User: The target is a WbqC-like protein family protein.

Target sequence: MRVAIHQPNYFPWSGYFYKMFFCDIFVFLDDVQYSKNSFINRNRIKTPNGASWLTVPVKASMKDKINEVTFAKKDWQIKHIKTLDGNYAKAPYYNKYREELFAKLTEPVSNLAELNINLLKVIAKWLEVPCQFVLSSEIGSNQTGDDRLIDIILKIGGTSYLSGRGGAKYQDENKFLSKGLGFQYYDFTPPLYSQLWGESIPGLSIIDMLFNCGEKSRDILLNK

Starting nanobody, numbered sequentially along the chain: QVQLQESGGGLVQPGGSLRLSCAASGRKSNAYIMGWFRQAPGKGREFVASILWLSGKTDYTDSVKGRFTISRDNAKNTMYLQMNNLKPEDTATYYCARWSVRDTSTDVENVQHWGQGTQVTVSS

The predicted pose of the binder on its target:
Amino acid sequence: MRVAIHQPNYFPWSGYFYKMFFCDIFVFLDDVQYSKNSFINRNRIKTPNGASWLTVPVKASMKDKINEVTFAKKDWQIKHIKTLDGNYAKAPYYNKYREELFAKLTEPVSNLAELNINLLKVIAKWLEVPCQFVLSSEIGSNQTGDDRLIDIILKIGGTSYLSGRGGAKYQDENKFLSKGLGFQYYDFTPPLYSQLWGESIPGLSIIDMLFNCGEKSRDILLNK
Amino acid sequence: QVQLQESGGGLVQPGGSLRLSCAASGRKSNAYIMGWFRQAPGKGREFVASILWLSGKTDYTDSVKGRFTISRDNAKNTMYLQMNNLKPEDTATYYCARWSVRDTSTDVENVQHWGQGTQVTVSS
């Protein structure tokens, strides 16, 4: 029972979803501290002039958890919808996803974590991701750092942890092993695929890939 | 609100088998434990078996190991207890139970939701 753990990000890049194919359970860390100037409330999309930010306007205090972050403006969903319509109208598969995506984007939510998790689940459905999802707030832990990850994994009956190479800088593999947990790495390179507006840009939001590639996005993500 | 409905109890001879079912409704999360407790007349409720819903990891009290098997069907939101080689000592009311993974212990005090119970009688 392999477990992956990550903060719930707004329309994250393809590597975020790649991890989901190699775990049995994916834990959203919705009850950890919000980090300003991160990918939690924003990601990049493609425009005729290159990559541009799609940013959720948030209202957050310094110590707020992601599930305590609220929205600073009322009309941000409408602005994001107009931005996506304006930039992706010519993408071959935009209309395939548009209606369901916008329903989820405008669904009433209490906080940024809820917004992000709703969007992540609909995208995971489109990609046919096989893993189960759970929130760290539903599990609960009074531990911190790697000890919190270990406690979460043990409480849900996980047997190993899946880490990206970037996460390895901050995690002590030996702590996991000492608690009888496996520790596994994966490697990911963002794939190139056909995009609008000239040469492909790696590392954009997964929605750029979905709008351009449709059902092929899963195979492109998995290098098939 | 979580609601639990047991079925499958009855009268059986020693060495016989029964399968209990517990259908759950009203859940919002999969971060929970389901299990079976039993209560013989004049005794307290005691733990029988549990399953971590998310992983399927199981636990059993020693007296039922090798005879009872707990399982789940995620699509039906239903837990099962297959009881084989039943003994007169297994005679009890069997209760479906649910509690949070926040406390993984099998203490009766941790149970947040109970079913109404189903009677199992093992008699010659």
């Amino acid at each position: 029972m392999r477990v992956a753990i990550h903060q719930p990000n707004y329309f994250p890049w393809s590597g975020y979803f790649y991890k989901m194919f190699f775990c049995d359970i994916f834990v959203f860390l919705d009850d950890v501290q919000y980090s300003k100037n991160s990918f939690i409330n924003r990601n990049r999309i493609k425009t005729p002039n290159g990559a541009s930010w799609l940013t959720v306007p948030v209202k957050a205090s310094m110590k707020d958890k992601i599930n305590e972050v609220t929205f600073a403006k009322k009309d941000w969903q409408i602005k994001h919808i107009k931005t996506l319509d304006g930039n992706y109208a010519k993408a071959p598969y935009y209309n395939k996803y548009r209606e369901e995506l916008f329903a989820k984007l405008t669904e009433p939510v209490s906080n940024l974590a809820e917004l992000n998790i709703n969007l992540l689940k609909v995208i995971a459905k489109w990609l046919e991701v096989p893993c189960q999802f759970v929130l760290s707030s539903e599990i609960g832990s009074n531990q911190t750092g790697d000890d919190r990850l270990i406690d979460i994994i043990l409480k849900i009956g996980g047997t190993s942890y899946l880490s990206g190479r970037g996460g390895a800088k901050y995690q002590d593999e030996n702590k996991f092993l000492s608690k009888g947990l496996g520790f596994q790495y994966y490697d990911f390179t963002p794939p190139l695929y056909s995009q609008l507006w000239g040469e492909s840009i790696p590392g954009l939001s997964i929605i750029d890939m979905l709008f351009n590639c449709g059902e092929k996005s899963r195979d492109i993500l998995l290098n098939k | 609100q979580v609601q639990l409905q047991e079925s499958g109890g009855g009268l059986v001879q020693p060495g016989g088998s029964l399968r209990l079912s517990c259908a759950a409704s009203g859940r919002k999360s999969n971060a929970y434990i389901m299990g079976w407790f039993r209560q013989a007349p004049g005794k307290g409720r005691e733990f029988v078996a549990s399953i971590l819903w998310l992983s399927g990891k199981t636990d059993y009290t020693d007296s039922v190991k090798g005879r009872f098997t707990i399982s789940r069907d995620n699509a039906k939101n239903t837990m099962y207890l297959q009881m084989n080689n039943l003994k007169p000592e297994d005679t009890a009311t069997y209760y479906c139970a649910r509690w949070s993974v926040r406390d993984t212990s099998t203490d009766v005090e941790n149970v947040q939701h109970w079913g109404q119970g189903t009677q199992v009688t093992v008699s010659s």

Model: The structures here are computer models, and every effect on binding is predicted from them rather than measured.

User: Does V101L/R102A improve predicted binding, or is it a liability?

Model: It's a large predicted liability. In the starting binder's CDR3, Val101 rests against target Ile139, and Arg102 hydrogen-bonds to the backbone of target Ser137. Alanine cannot make that side-chain bond, and leucine needs more room than valine. The variant cannot be placed reliably on the target, and either mutation could be responsible.

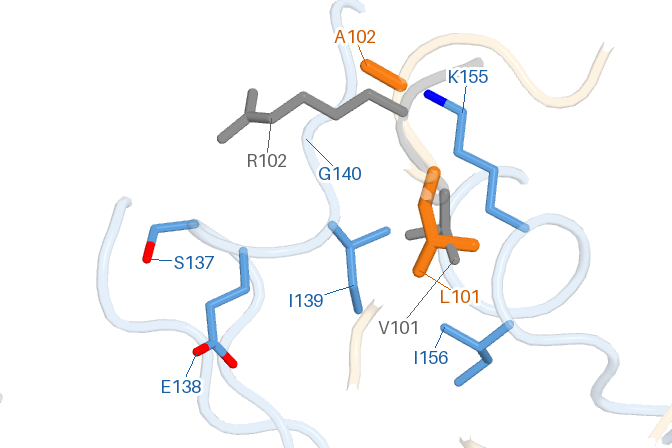
V101L/R102A near target Ser137, Ile139 and Lys155, with old side chains gray, new ones orange and target residues blue. Here and below, any dashes link polar atoms that lie close in one sampled model; the description keeps to bonds found in a majority of the models.

User: Hypothetically, would S100K/R102F make this binder worse at binding the target or better?

Model: Much worse, by prediction. Binder Ser100 grazes target Glu138, but lysine finds no lasting partner despite its complementary charge. Phe102 lies against target Gly140, Ser141 and Asn142, giving up the bond to Ser137. In CDR1, binder Asn30 also loses its hydrogen bond to the backbone of target Phe133. The aromatic contact seems a poor trade for those bonds.

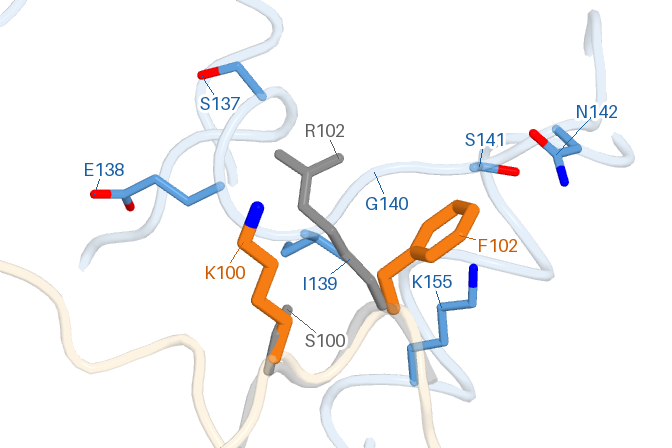
S100K/R102F beside target residues Ser137 through Asn142.

User: Is the K28T/L52I variant predicted to be better, worse or the same as the reference?

Model: Better, and it becomes the reference. In the binder's CDR2, Leu52 only skims target Lys155, Ile156 and Gly157, whereas Ile52 settles against Ile156. Branching closer to the backbone may suit that hydrophobic contact. In CDR1, Thr28 gives up Lys28's faint contact with target Glu138. The contacts point toward Ile52, though the two mutations are not separated.

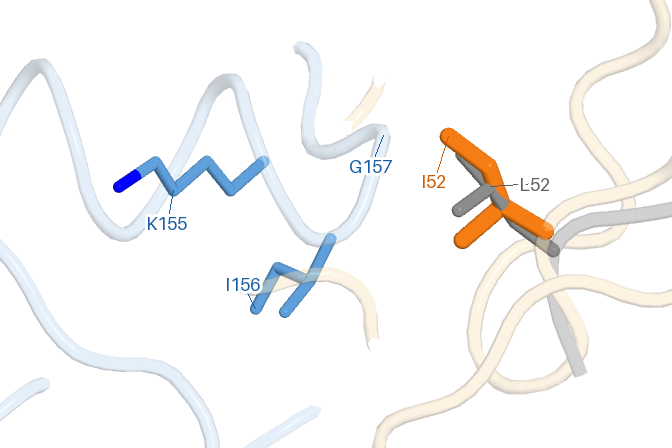
L52I beside target Lys155, Ile156 and Gly157.

User: Does S29G/N30F bring about stronger predicted binding than the reference?

Model: No, modelled binding weakens. Glycine lacks the hydroxyl that binder Ser29 uses to hydrogen-bond to target Glu138. Phe30 bonds to Glu138 through its backbone, but Asn30's link to target Phe133 is gone. Binder Leu54 and Arg102 also lose their backbone bonds to target Gln132 and Lys155, respectively. New contacts with target Ile25 and Ile139 apparently don't compensate.

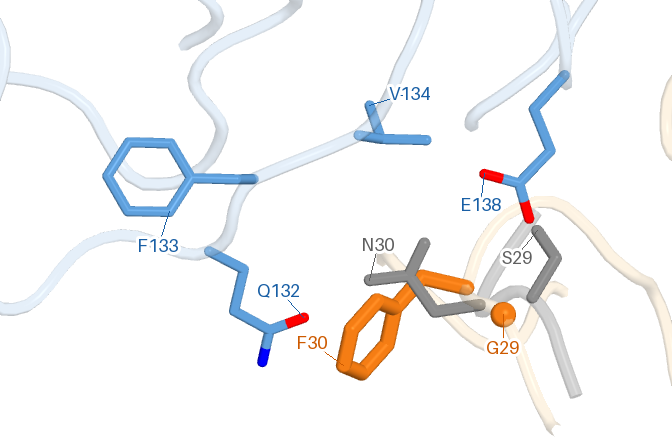
S29G/N30F near target Gln132, Phe133, Val134 and Glu138.

User: Predict the direction in which L54A/R102N shifts affinity for the target.

Model: Downward; affinity likely drops sharply, and no dependable bound arrangement emerges. Binder Leu54 in CDR2 normally nestles against Gln132 and Val134 on a target strand and Ile156 on a helix. Alanine probably leaves that patch underfilled, while Asn102 may be too short to reach target Ser137 as arginine does.

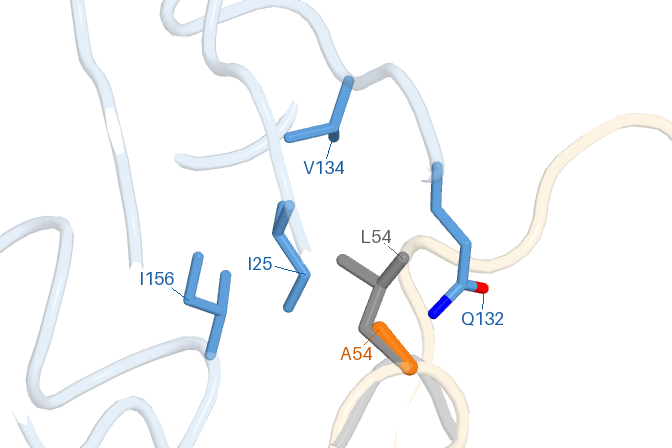
L54A overlaid on the reference's pose, near target Ile25, Gln132, Val134 and Ile156.

User: Can you tell me whether T106N/D107K improves or worsens modelled binding?

Model: It improves modelled binding, so this variant, which also carries K28T/L52I, is the new reference. Neither CDR3 position keeps in contact with the target before or after, so the contacts don't explain the gain. A change in loop shape or overall charge is possible, but that is conjecture.

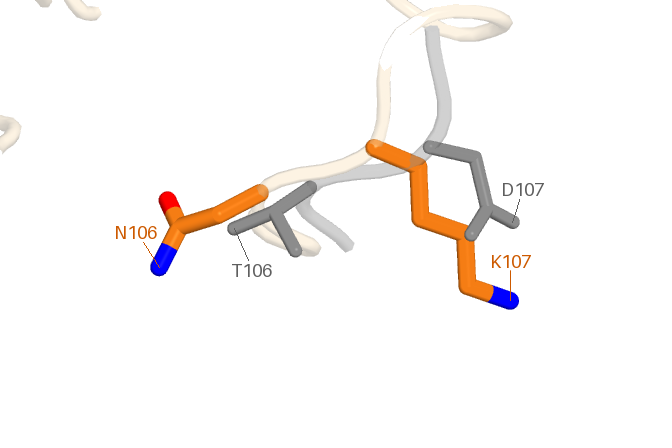
T106N/D107K, with no target residue close enough to be drawn.

User: Is A31M/I52L an improvement or a liability for binding?

Model: A major liability, as predicted. Binder Ala31 in CDR1 touches target Glu138, while the longer methionine also reaches Val134, Ile139 and Ile156. Leu52 returns to its loose fit. Binder Leu54 picks up target Ile25 but loses Ile156 and its bond to Gln132, and binder Asn30 lets go of target Phe133. Methionine may crowd its neighbors out of position, although the reversal at 52 could also contribute.

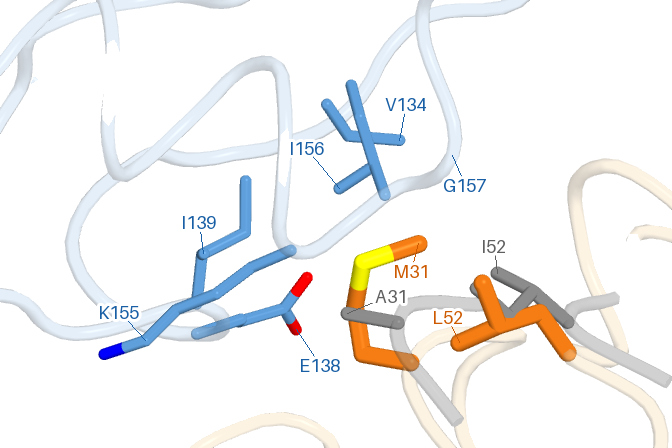
A31M/I52L near target Val134, Glu138, Ile139 and Ile156.

User: Would I52V/L54R be expected to make binding worse or better?

Model: Far worse in the prediction, which yields no trustworthy placement. Binder Ile52 and Leu54 both lean on target Ile156 in the reference. Valine shortens one of those side chains, and arginine brings a charge to a largely hydrophobic patch where it may be costly to bury.

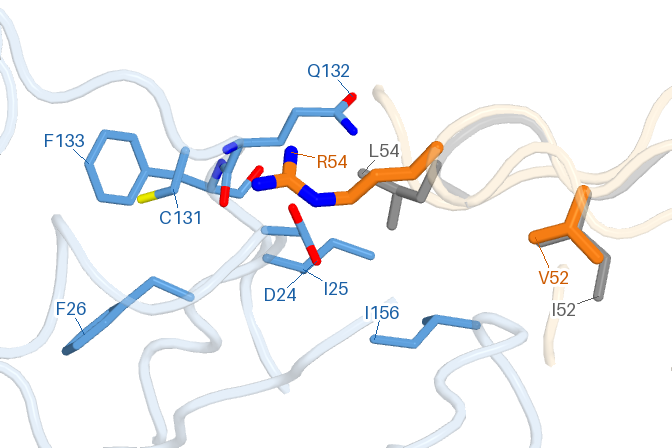
I52V/L54R overlaid on the reference's pose, near target Ile25, Gln132 and Ile156.

User: How does I52Q/T104W compare with the reference: better, worse or the same?

Model: It is predicted to be much worse, with its position on the target left uncertain. Glutamine puts a polar amide where binder Ile52 meets target Ile156. In CDR3, tryptophan replaces the compact Thr104 that sits against target Lys155. Lost hydrophobic contact and excess bulk are both plausible causes.

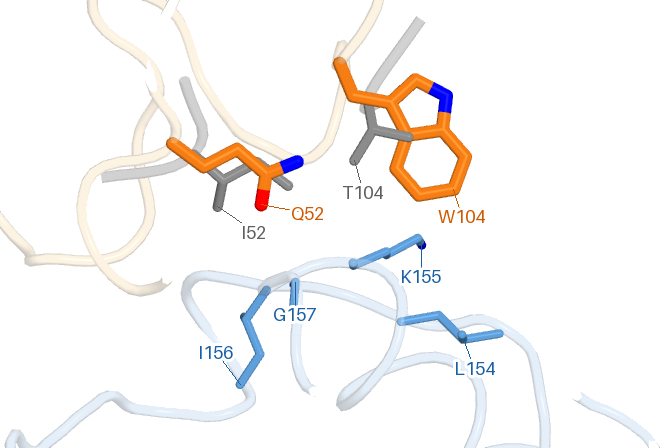
I52Q/T104W beside target Leu154, Lys155, Ile156 and Gly157.

User: Does A31V/R102S give stronger binding than the reference?

Model: No, predicted binding is weaker. Binder Val31 adds target Val134 and Ile139 to alanine's contact with Glu138, and binder Leu54 gains target Ile25. But binder Asn30 loses its bond to target Phe133, as in the Met31 variant, suggesting that bulk at 31 disturbs its neighbor. Ser102 keeps the backbone bond to target Lys155 but not the bond to Ser137.

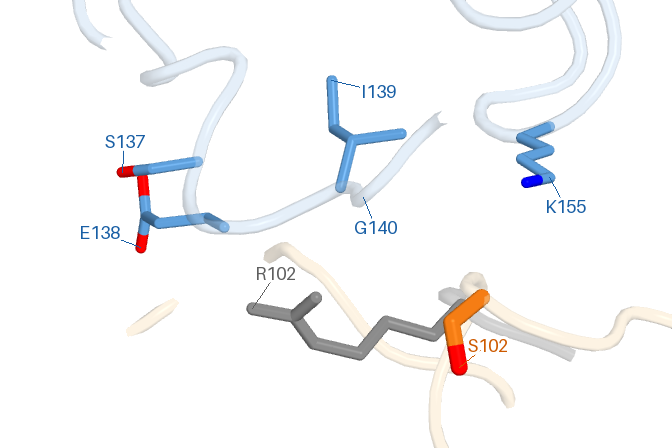
R102S near target Ser137, Ile139 and Lys155.

User: Which way do you predict N30F/S55W shifts affinity?

Model: Downward, likely by a lot; the model settles on no convincing complex. Binder Ser55 in CDR2 tucks between target Met1 and Gly157 and hydrogen-bonds to the backbone of Ile156. Tryptophan is probably too large for that spot, and Phe30 lacks the amide that links binder Asn30 to target Phe133.

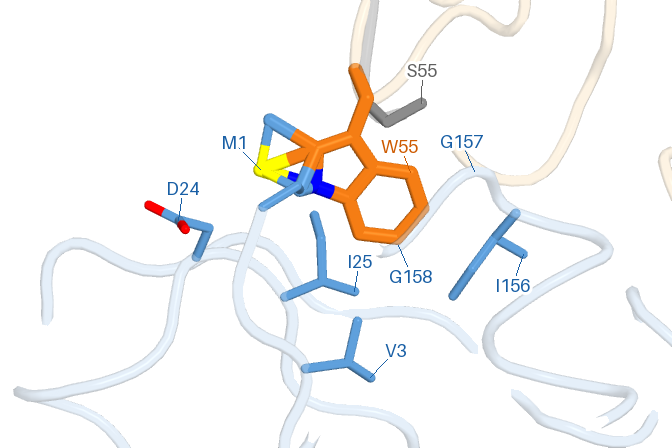
S55W near target Met1, Ile25, Ile156 and Gly157.

User: Does L54I/S55Q improve or worsen the expected binding?

Model: It worsens expected binding greatly, again leaving the binding position unresolved. Isoleucine stays hydrophobic, but its different branching may not reproduce binder Leu54's fit against target Gln132, Val134 and Ile156. Glutamine can still form hydrogen bonds, yet may be too long to replace binder Ser55 at the Ile156 backbone.

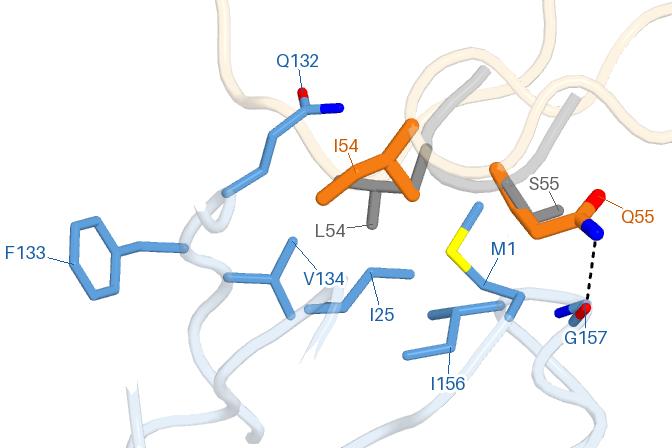
L54I/S55Q near target Met1, Gln132, Val134 and Ile156.

User: Does I52Y/T104R help binding, or is it a liability?

Model: It's a predicted liability. Binder Tyr52 spreads beyond target Ile156 to Lys155 and Gly157. Arg104 retains threonine's contact with Lys155 but brings a second positive charge near it. Meanwhile, binder Asn30 loses its bond to target Phe133, and binder Arg102 its backbone bond to Lys155. The bigger side chains may nudge the binder out of alignment.

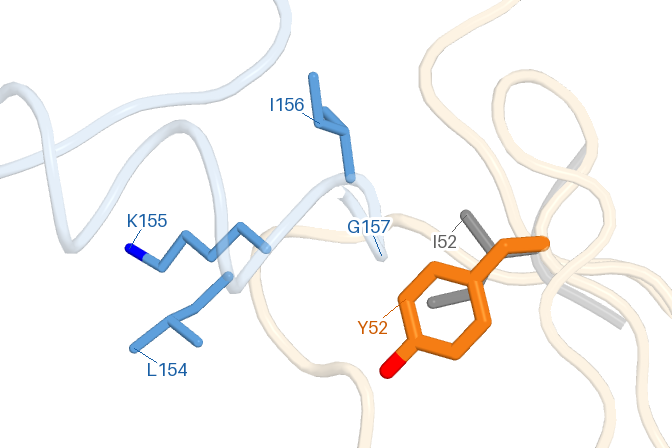
I52Y beside target Leu154, Lys155, Ile156 and Gly157.

User: Hypothetically, would S29D/N30L leave the binder worse or better off?

Model: Worse, according to the prediction. Binder Ser29 lies against target Glu138, so aspartate sets two negative charges close together, where they probably repel. Leu30 only brushes target Phe133 and has no polar side chain to bond with its backbone. Binder Ala31 gains contact with target Ile139, apparently too little to offset these changes.

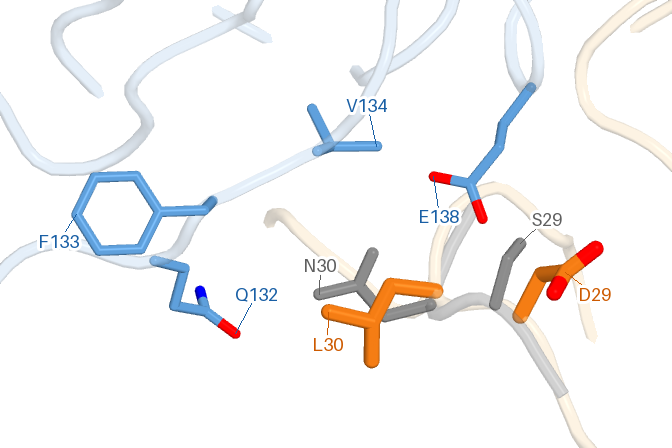
S29D/N30L near target Gln132, Phe133, Val134 and Glu138.

User: Is N30R/R102G better, worse or the same as the reference for binding?

Model: Worse in modelled binding. Binder Arg30 hydrogen-bonds to target Gln132 instead of the Phe133 backbone, and binder Ser29 gains a bond to target Glu138. Gly102 preserves the backbone bond to target Lys155 but has no side chain to reach Ser137. The new bonds seem not to replace the original ones.

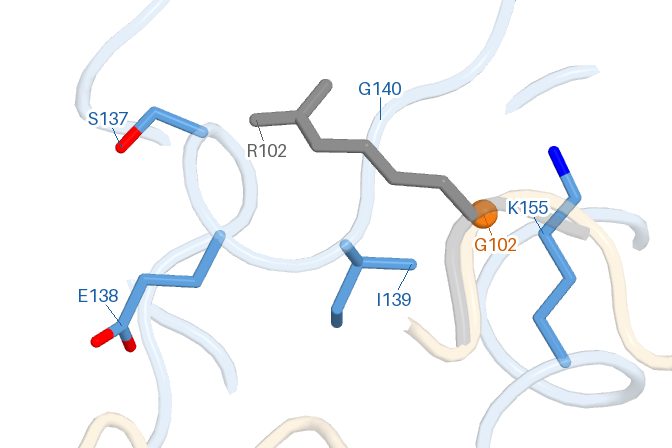
R102G near target Ser137, Ile139 and Lys155.

User: Which design is best overall, and what does this target want from a binder?

Model: The best is K28T/L52I/T106N/D107K, with a confidently modelled interface and much better predicted binding than the start.

Final sequence: QVQLQESGGGLVQPGGSLRLSCAASGRTSNAYIMGWFRQAPGKGREFVASIIWLSGKTDYTDSVKGRFTISRDNAKNTMYLQMNNLKPEDTATYYCARWSVRDTSNKVENVQHWGQGTQVTVSS

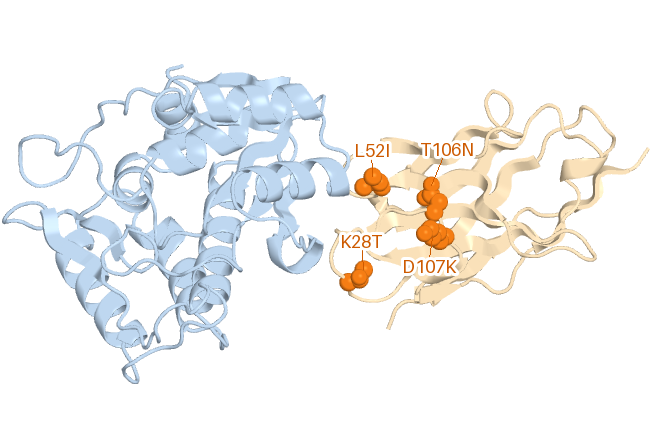
The whole final complex, with the target pale blue, the binder pale orange and side chains that differ from the start as orange spheres.

Every variant pairs two mutations, so preferences at single positions are inferences. In CDR2, the predictions favor closely fitting hydrophobic side chains: Ile52 against target Ile156, and Leu54 against Gln132, Val134 and Ile156. They also favor the small, polar Ser55, bonded to the Ile156 backbone, with nearby binder Lys57 touching target Gly157.

In CDR1, they favor small, uncharged Ser29 and Ala31 beside target Glu138, and Asn30 bonded to the backbone of target Phe133. In CDR3, they favor compact Val101 and Thr104 at target Ile139 and Lys155, and the long Arg102 reaching the backbone of target Ser137. Thr28, Asn106 and Lys107 are retained, though they have no evident contact role.

The predictions argue against extra bulk at binder positions 31, 55 and 104, a negative charge beside target Glu138, and polar or charged replacements at binder positions 52 and 54. Above all, they favor keeping the hydrogen bonds to the target's backbone, since variants that trade them for broader contact consistently fare worse.